The target is a syntaxin N-terminal domain-containing protein from the NPAAA clade, possibly just one domain of it: MGALHAEEQFLHGRRKLRQAGKQIRNVIQSAYKIERRAGGLKDILGELPKREASIFRSQVSKLASEAKKEKRSLSKEISKISNYGISV

The starting design is a 78-residue minibinder: MKKKKKKKKKGETEEERRRRKVFRRLFQEILALMLDALETAGRSSGKNGKRLVKIVKSASKLLINFLEFVKENEKKKK

The predicted pose of the binder on its target:
């Protein structure tokens, strides 16, 4: 009796984690896309004179770093969900 | 490029044309980045959406600074 209720709550929790994992994976893909675009922006900046490119270089690098940081943080969340044996 | 087709702006040097193309590419990529970030933030829920807000703010800052740079560059050319 008590074991059935605990197992039912456990299965419900697993479904919620799977749903969260899928949403997290979608956000990770977006952060990856943003990081890739920041890399492309740095390449385009290299076609400008150094003085002008330097105006934006720090902003582009910061954006790339923030996207990378968020991707790493979300990847850790995915790893936690996978450790429960939930495929995402 | 050299082949045919693309019309040059009258009075524009080759360097000015190349620079205009670079500015167009920069604008297009920054705008695409901003739109991707906005789309993802709108779809995300809870904590993940809040993390993406930081990225959207950074992309908005980059876009605004680029537009101000272009505006100031036009003034300098008089």
């Amino acid at each position: 009796m008590g074991a059935l209720h605990a197992e039912e709550q456990f299965l419900h929790g697993r479904r919620k984690l799977r749903q969260a994992g899928k949403q997290i994976r979608n956000v990770i893909q977006s952060a990856y896309k943003i990081e890739r675009r920041a890399g492309g922006l740095k390449d385009i900046l290299g076609e400008l004179p150094k003085r002008e490119a330097s105006i934006f270089r720090s902003q582009v690098s910061k954006l790339a770093s923030e996207a990378k940081k968020e991707k790493r943080s979300l990847s850790k969340e995915i790893s936690k969900i996978s450790n429960y044996g939930i495929s995402v | 490029m050299k082949k045919k087709k693309k019309k040059k702006k009258k009075g524009e040097t080759e360097e000015e044309r190349r620079r205009r193309k670079v500015f167009r590419r920069l604008f297009q990529e920054i705008l695409a980045l901003m739109l991707d970030a906005l789309e993802t933030a709108g779809r995300s829920s809870g904590k993940n959406g809040k993390r993406l807000v930081k990225i959207v703010k950074s992309a908005s800052k980059l876009l605004i600074n680029f537009l101000e740079f272009v505006k100031e560059n036009e003034k300098k050319k008089k």

The site is a mostly helical surface of the target. It mixes hydrophobic residues, including Val27, Ile34, Leu41, Ile44, Phe56, Leu63 and the loop residue Leu48, with charged ones such as Arg37, Glu52, Glu66 and Glu70. All structures and outcomes here are model predictions, and experiments might show something different.

Each round edits the baseline, the best design so far. Edited residues belong to the binder, and the partners they touch belong to the target.

Q: The starting design has no reliable placement on the target, so its contacts are unknown. What comes of changing arginine 51 to alanine and leucine 62 to tyrosine, both in the binder's second helix?

A: The variant is inferior by the score. It has no reliable placement either, so contacts cannot explain the drop.

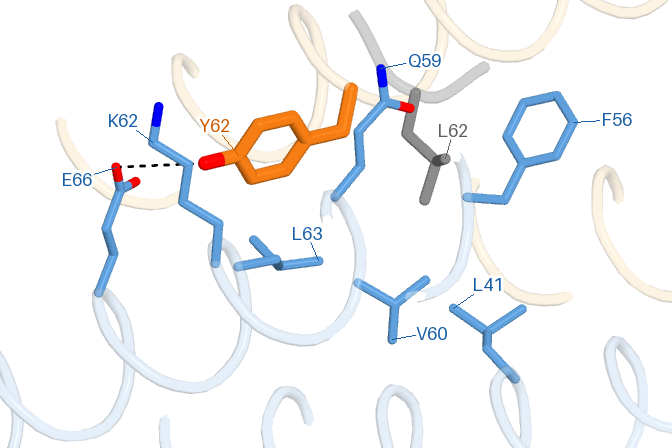
Leucine 62 to tyrosine near target Phe56, Gln59 and Val60, with the old side chain gray, the new one orange and target residues blue. In every panel, a dashed line is a polar contact in that particular model; only those that persist from model to model count as bonds in the text.

Q: Still without known contacts, what about glutamate 29 to methionine in the first helix and asparagine 65 to histidine in the second?

A: This pair is predicted to be deleterious. It removes a charge and enlarges a polar side chain, but with the pose still uncertain, the cause is unclear.

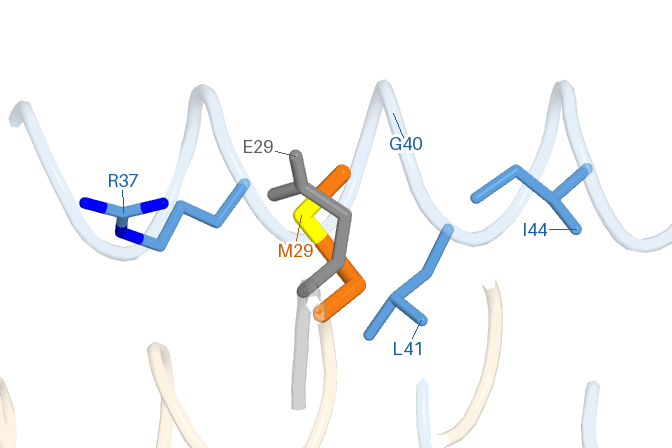
Glutamate 29 to methionine, with target Arg37, Leu41 and Ile44.

Q: How does the starting design take arginine 25 to glutamate in the first helix, plus leucine 52 to histidine and isoleucine 55 to asparagine in the second?

A: The result is expected to be a weaker binder, again without a settled pose. Making two hydrophobic residues polar may remove surface useful for docking, though the charge reversal could also matter.

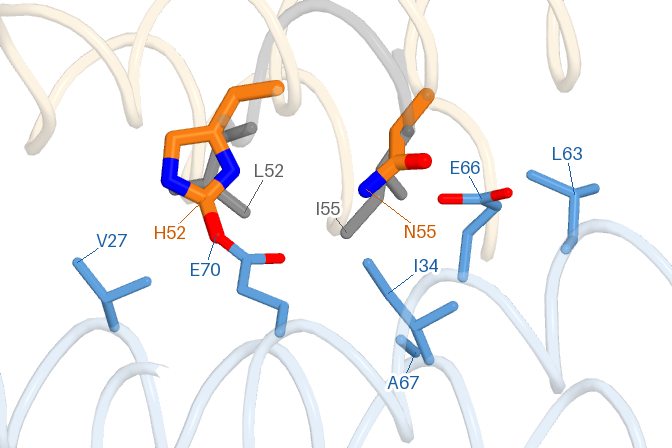
Isoleucine 55 to asparagine and leucine 52 to histidine, with target Val27, Ile34, Glu66 and Glu70.

Q: Suppose each helix has a hydrophobic residue replaced, leucine 26 to arginine in the first and phenylalanine 66 to leucine in the second. What follows?

A: By the score, the starting design is superior and remains the baseline. Neither version docks convincingly, leaving no contacts to interpret.

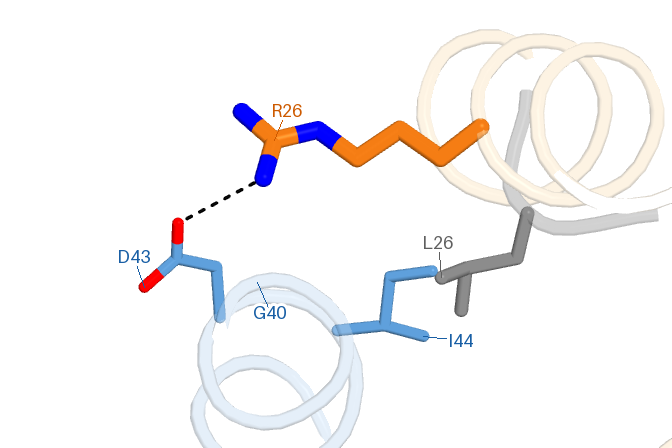
Leucine 26 to arginine, with the old binder laid onto the new pose, beside target Gly40, Asp43 and Ile44.

Q: What happens with aspartate 36 to glutamate in the first helix and asparagine 48 to histidine in the second, neither of which has known partners?

A: The modelled interface improves greatly, and a well-defined pose appears. Binder Glu36 hydrogen-bonds to Ser30, lies against Lys33 and Ile34, and forms a salt bridge with Lys33. Binder His48 hydrogen-bonds to Glu70 and rests on Ser73 and Leu74. The larger side chains may reach partners the old ones could not, although their shares cannot be separated. Both edits enter the baseline.

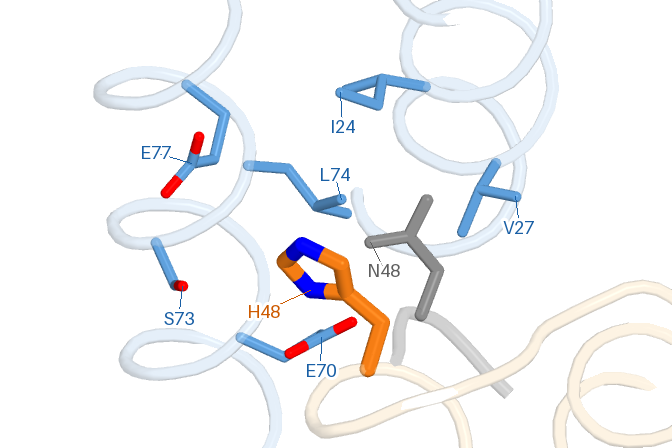
Asparagine 48 to histidine, with target Glu70, Ser73 and Leu74.

Q: In the binder's second helix, Lys47 forms a salt bridge with Glu77, Ser58 hydrogen-bonds to Glu66, and Leu62 covers Phe56, Gln59 and Val60. What of lysine 47 to valine, serine 58 to glycine and leucine 62 to lysine?

A: Together they are predicted to be strongly deleterious, and the pose becomes unreliable. Each is a plausible cause: valine cannot pair with an acid, glycine tends to loosen helices, and lysine brings charge to a largely hydrophobic patch.

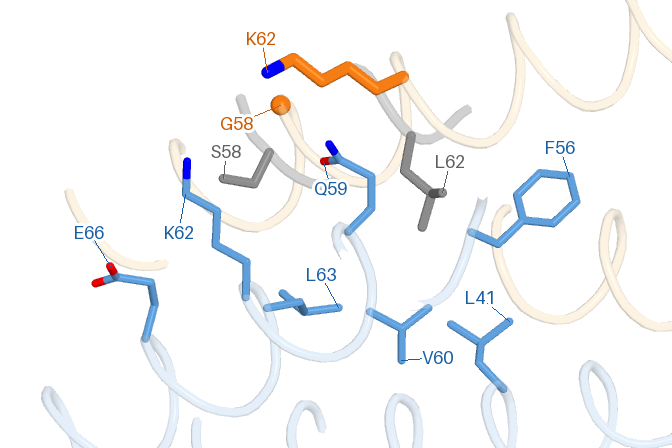
Leucine 62 to lysine and serine 58 to glycine, with target Phe56, Val60 and Glu66.

Q: Binder Leu33 nestles among Ile34, Arg37, Ala38 and Leu63, while binder Glu36 engages Ser30, Lys33 and Ile34. How do leucine 33 to histidine and glutamate 36 to aspartate fare?

A: The modelled interface deteriorates sharply, and docking is no longer well defined. A polar ring probably suits that greasy hollow poorly, and aspartate may be too short to keep glutamate's bonds.

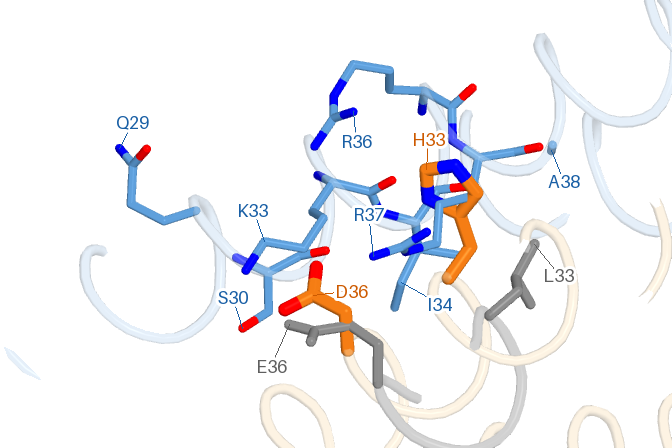
Leucine 33 to histidine and glutamate 36 to aspartate, with the variant laid onto the earlier design's pose, near target Ser30, Lys33, Ile34 and Arg37.

Q: Binder Val22, in the first helix, touches Glu47 and Leu48, and binder Glu36 and Ser58 have the polar bonds already described. What is the effect of valine 22 to isoleucine, glutamate 36 to serine and serine 58 to glutamate?

A: This is expected to be a much weaker binder, though it keeps a pose. Binder Ile22 retains the same partners, but Ser36 only grazes Ile34 and Arg37. Binder Glu58 gives up the Glu66 bond, meets Leu63 and pairs with Lys62, while binder Lys54 gains a salt bridge to Glu66. The new bridges apparently fail to make up for the losses, with position 36 a likely contributor.

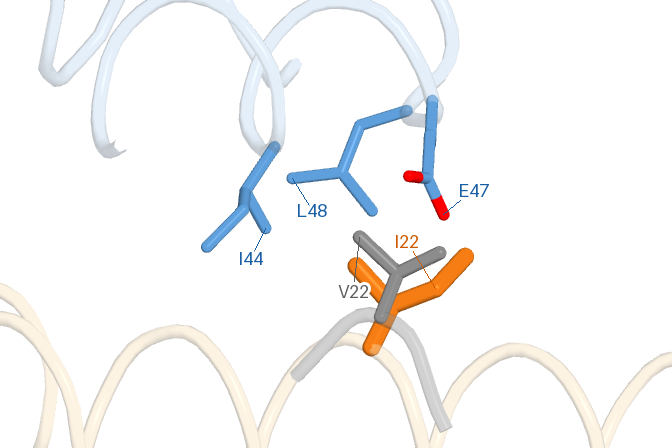
Valine 22 to isoleucine, with target Ile44, Glu47 and Leu48.

Q: Nearby in that helix, binder Phe23 leans on Leu48 and binder Leu26 on Ile44 and Leu45. Where do phenylalanine 23 to lysine and leucine 26 to valine lead?

A: The variant is far inferior by the score and cannot be placed with confidence. Replacing the aromatic ring with a charged chain may spoil the hydrophobic contact at the target's loop, although valine's part is not isolated.

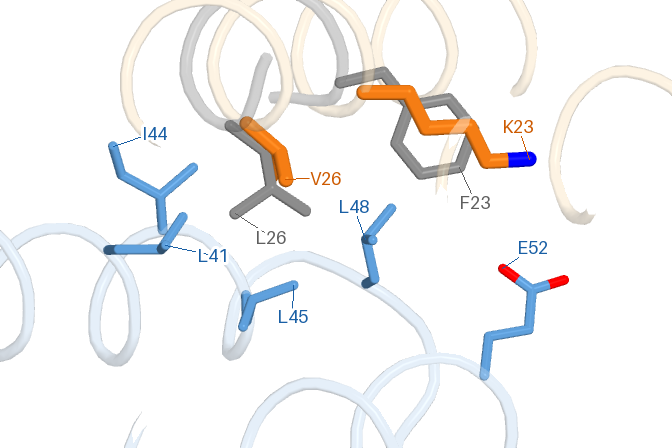
Leucine 26 to valine and phenylalanine 23 to lysine, with target Ile44, Leu45 and Leu48.

Q: Binder Arg19, in the first helix, forms a salt bridge with Glu52. Binder Arg51 lies along Glu70, pairs with its charge and hydrogen-bonds to Ser73. What about arginine 19 to lysine and arginine 51 to asparagine?

A: The pair is predicted to be beneficial and joins the baseline. Binder Lys19 keeps the bridge and adds close contact with Pro49 and Glu52, while binder Asn51 hydrogen-bonds to Glu70. Slimmer side chains that still bond to these acids may fit more snugly, but the contacts only partly explain the gain.

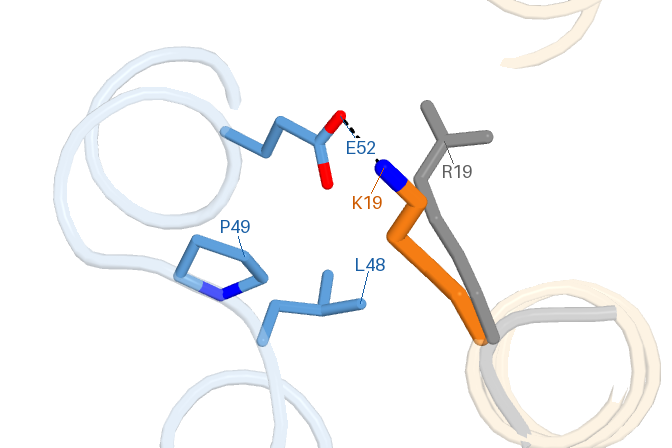
Arginine 19 to lysine, with target Leu48, Pro49 and Glu52.

Q: In the binder's first helix, Ile30 touches Leu41, and Thr40 contacts Val27 and hydrogen-bonds to Ser30. Binder Leu52 just brushes Val27, Ile34 and Glu70. What results from isoleucine 30 to methionine, threonine 40 to alanine and leucine 52 to phenylalanine?

A: The design is expected to be a stronger binder, and all three edits carry forward. Binder Phe52 sits firmly against Val27, Ala31, Ile34, Glu70 and Leu74. Binder Met30 stays on Leu41, and Ala40 hardly reaches Ser30. Binder Glu36 now presses against Ser30 but loses its Lys33 bridge. The ring plausibly fills space that leucine left empty, though it is not tested alone.

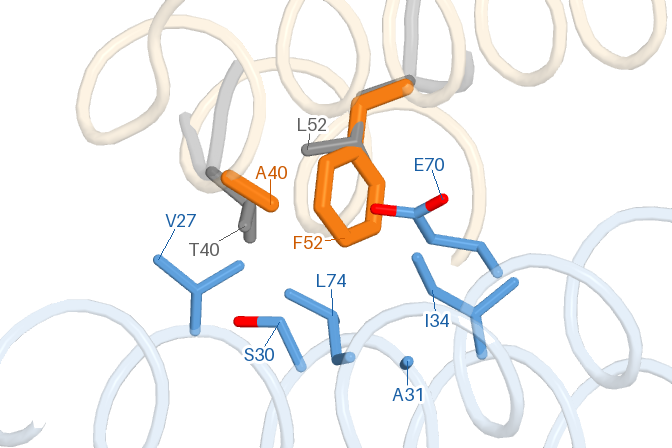
Leucine 52 to phenylalanine and threonine 40 to alanine, with target Val27, Ser30, Ala31, Ile34 and Leu74.

Q: Binder Ala40 skims Ser30. In the binder's second helix, Phe66 rests on Phe56, and Phe69 on Glu52, Ile55 and Phe56. How do alanine 40 to phenylalanine, phenylalanine 66 to asparagine and phenylalanine 69 to tyrosine compare?

A: They are far inferior by the score, with no dependable pose. A ring at 40 may crowd the interface, and more polar residues at 66 and 69 may be poor partners for target Phe56.

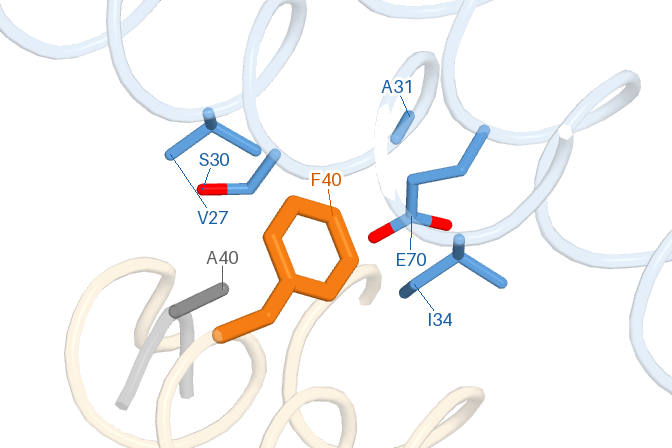
Alanine 40 to phenylalanine, with target Val27, Ser30 and Ile34.

Q: Binder Lys19 touches Leu48 and pairs with Glu52. Binder Glu29 pairs with Arg37 and contacts Leu41 and Ile44, and binder Ala59, in the second helix, meets Leu63. What do lysine 19 to leucine, glutamate 29 to arginine and alanine 59 to phenylalanine do?

A: The modelled interface deteriorates badly and its placement turns uncertain. The edits remove the charges behind both salt bridges, and the new arginine would probably repel target Arg37. The ring at 59 may also lack room.

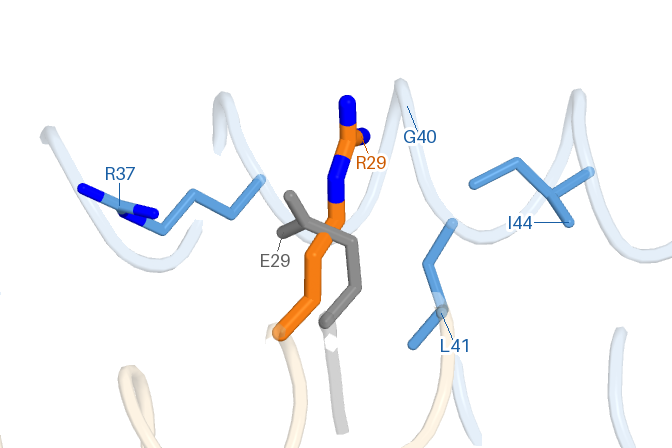
Glutamate 29 to arginine, with target Arg37, Leu41 and Ile44.

Q: Binder Met30 touches Leu41, binder Leu33 occupies its hollow between Ile34 and Leu63, and binder Ile55 lies against Glu66. What follows from methionine 30 to tryptophan, leucine 33 to tryptophan and isoleucine 55 to tyrosine?

A: A much weaker binder is expected, and no clear pose survives. These positions already touch the target, so large rings plausibly hold the helices away from it.

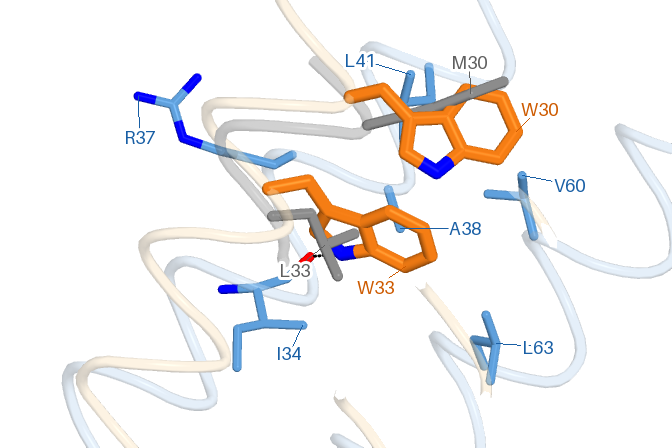
Leucine 33 to tryptophan and methionine 30 to tryptophan, with target Ile34, Ala38, Leu41 and Leu63.

Q: Binder Leu26 contacts Ile44 and Leu45, binder Ser44 in the loop grazes Val27, and binder Ser58 touches Leu63 and bonds to Glu66. What about leucine 26 to alanine, serine 44 to alanine and serine 58 to aspartate?

A: The set is predicted to be about neutral, and the baseline stands. Binder Ala26 keeps only Leu45, while Ala44 settles against Val27. Binder Asp58 pairs with Lys62 but sits near the like-charged Glu66. Elsewhere, binder Val22 reaches Ile44, Glu29 lies against Arg37, and His48 bonds to Glu77, so gains and losses may cancel. Tolerance of alanine at 26 suggests that losing Phe23 mattered more in the earlier round.

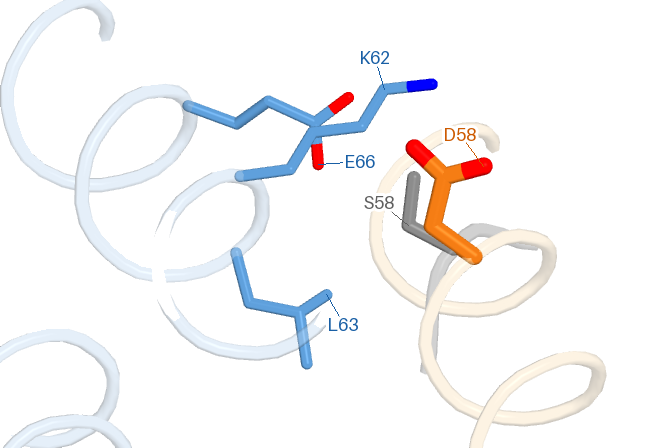
Serine 58 to aspartate, with target Lys62, Leu63 and Glu66.

Q: Binder Leu33 touches Ile34, Arg37, Ala38 and Leu63. In the binder's second helix, Ile55 meets Glu66 and Lys61 brushes Gln59. How do leucine 33 to isoleucine, isoleucine 55 to valine and lysine 61 to arginine fare?

A: The score is essentially unchanged, so the edits are not kept. Binder Ile33 lets go of Ile34, which binder Val55 now touches in place of Glu66. Binder Arg61 remains peripheral, and Glu29 loses Ile44. Similar side chains seem able to share out much the same surface.

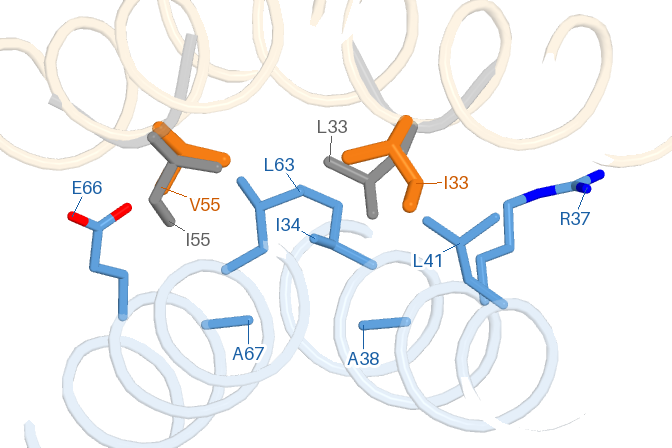
Leucine 33 to isoleucine and isoleucine 55 to valine, with target Ile34, Ala38, Leu63 and Glu66.

The best design overall comes from round 11, has a confidently predicted interface and is far superior to the start by the score: MKKKKKKKKKGETEEERRKRKVFRRLFQEMLALMLEALEAAGRSSGKHGKNFVKIVKSASKLLINFLEFVKENEKKKK

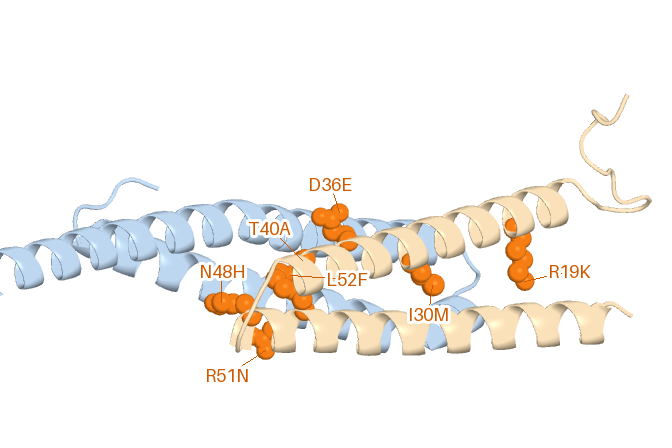
The final complex, with the target pale blue, the binder pale orange and side chains that differ from the start as orange spheres.

The predictions favor two binder helices whose hydrophobic residues match the space available, although no edit was tested singly. Aromatic rings suit binder position 52 near target Val27 and Ile34, position 23 at Leu48, and positions 66 and 69 at Phe56. Medium-sized nonpolar side chains suit 30, 33, 55 and 62, and small ones suit 40 and 59.

Around that core, the predictions favor glutamate at binder position 36 reaching target Ser30, histidine at 48 and asparagine at 51 bonding to Glu70, an acid at 29 facing Arg37, and lysines at 19 and 47 facing Glu52 and Glu77. Binder positions 26 and 58 appear to allow some variation. The changes to avoid are shortening residue 36, removing or reversing paired charges, making the hydrophobic contacts polar, and forcing large rings into places that already fit.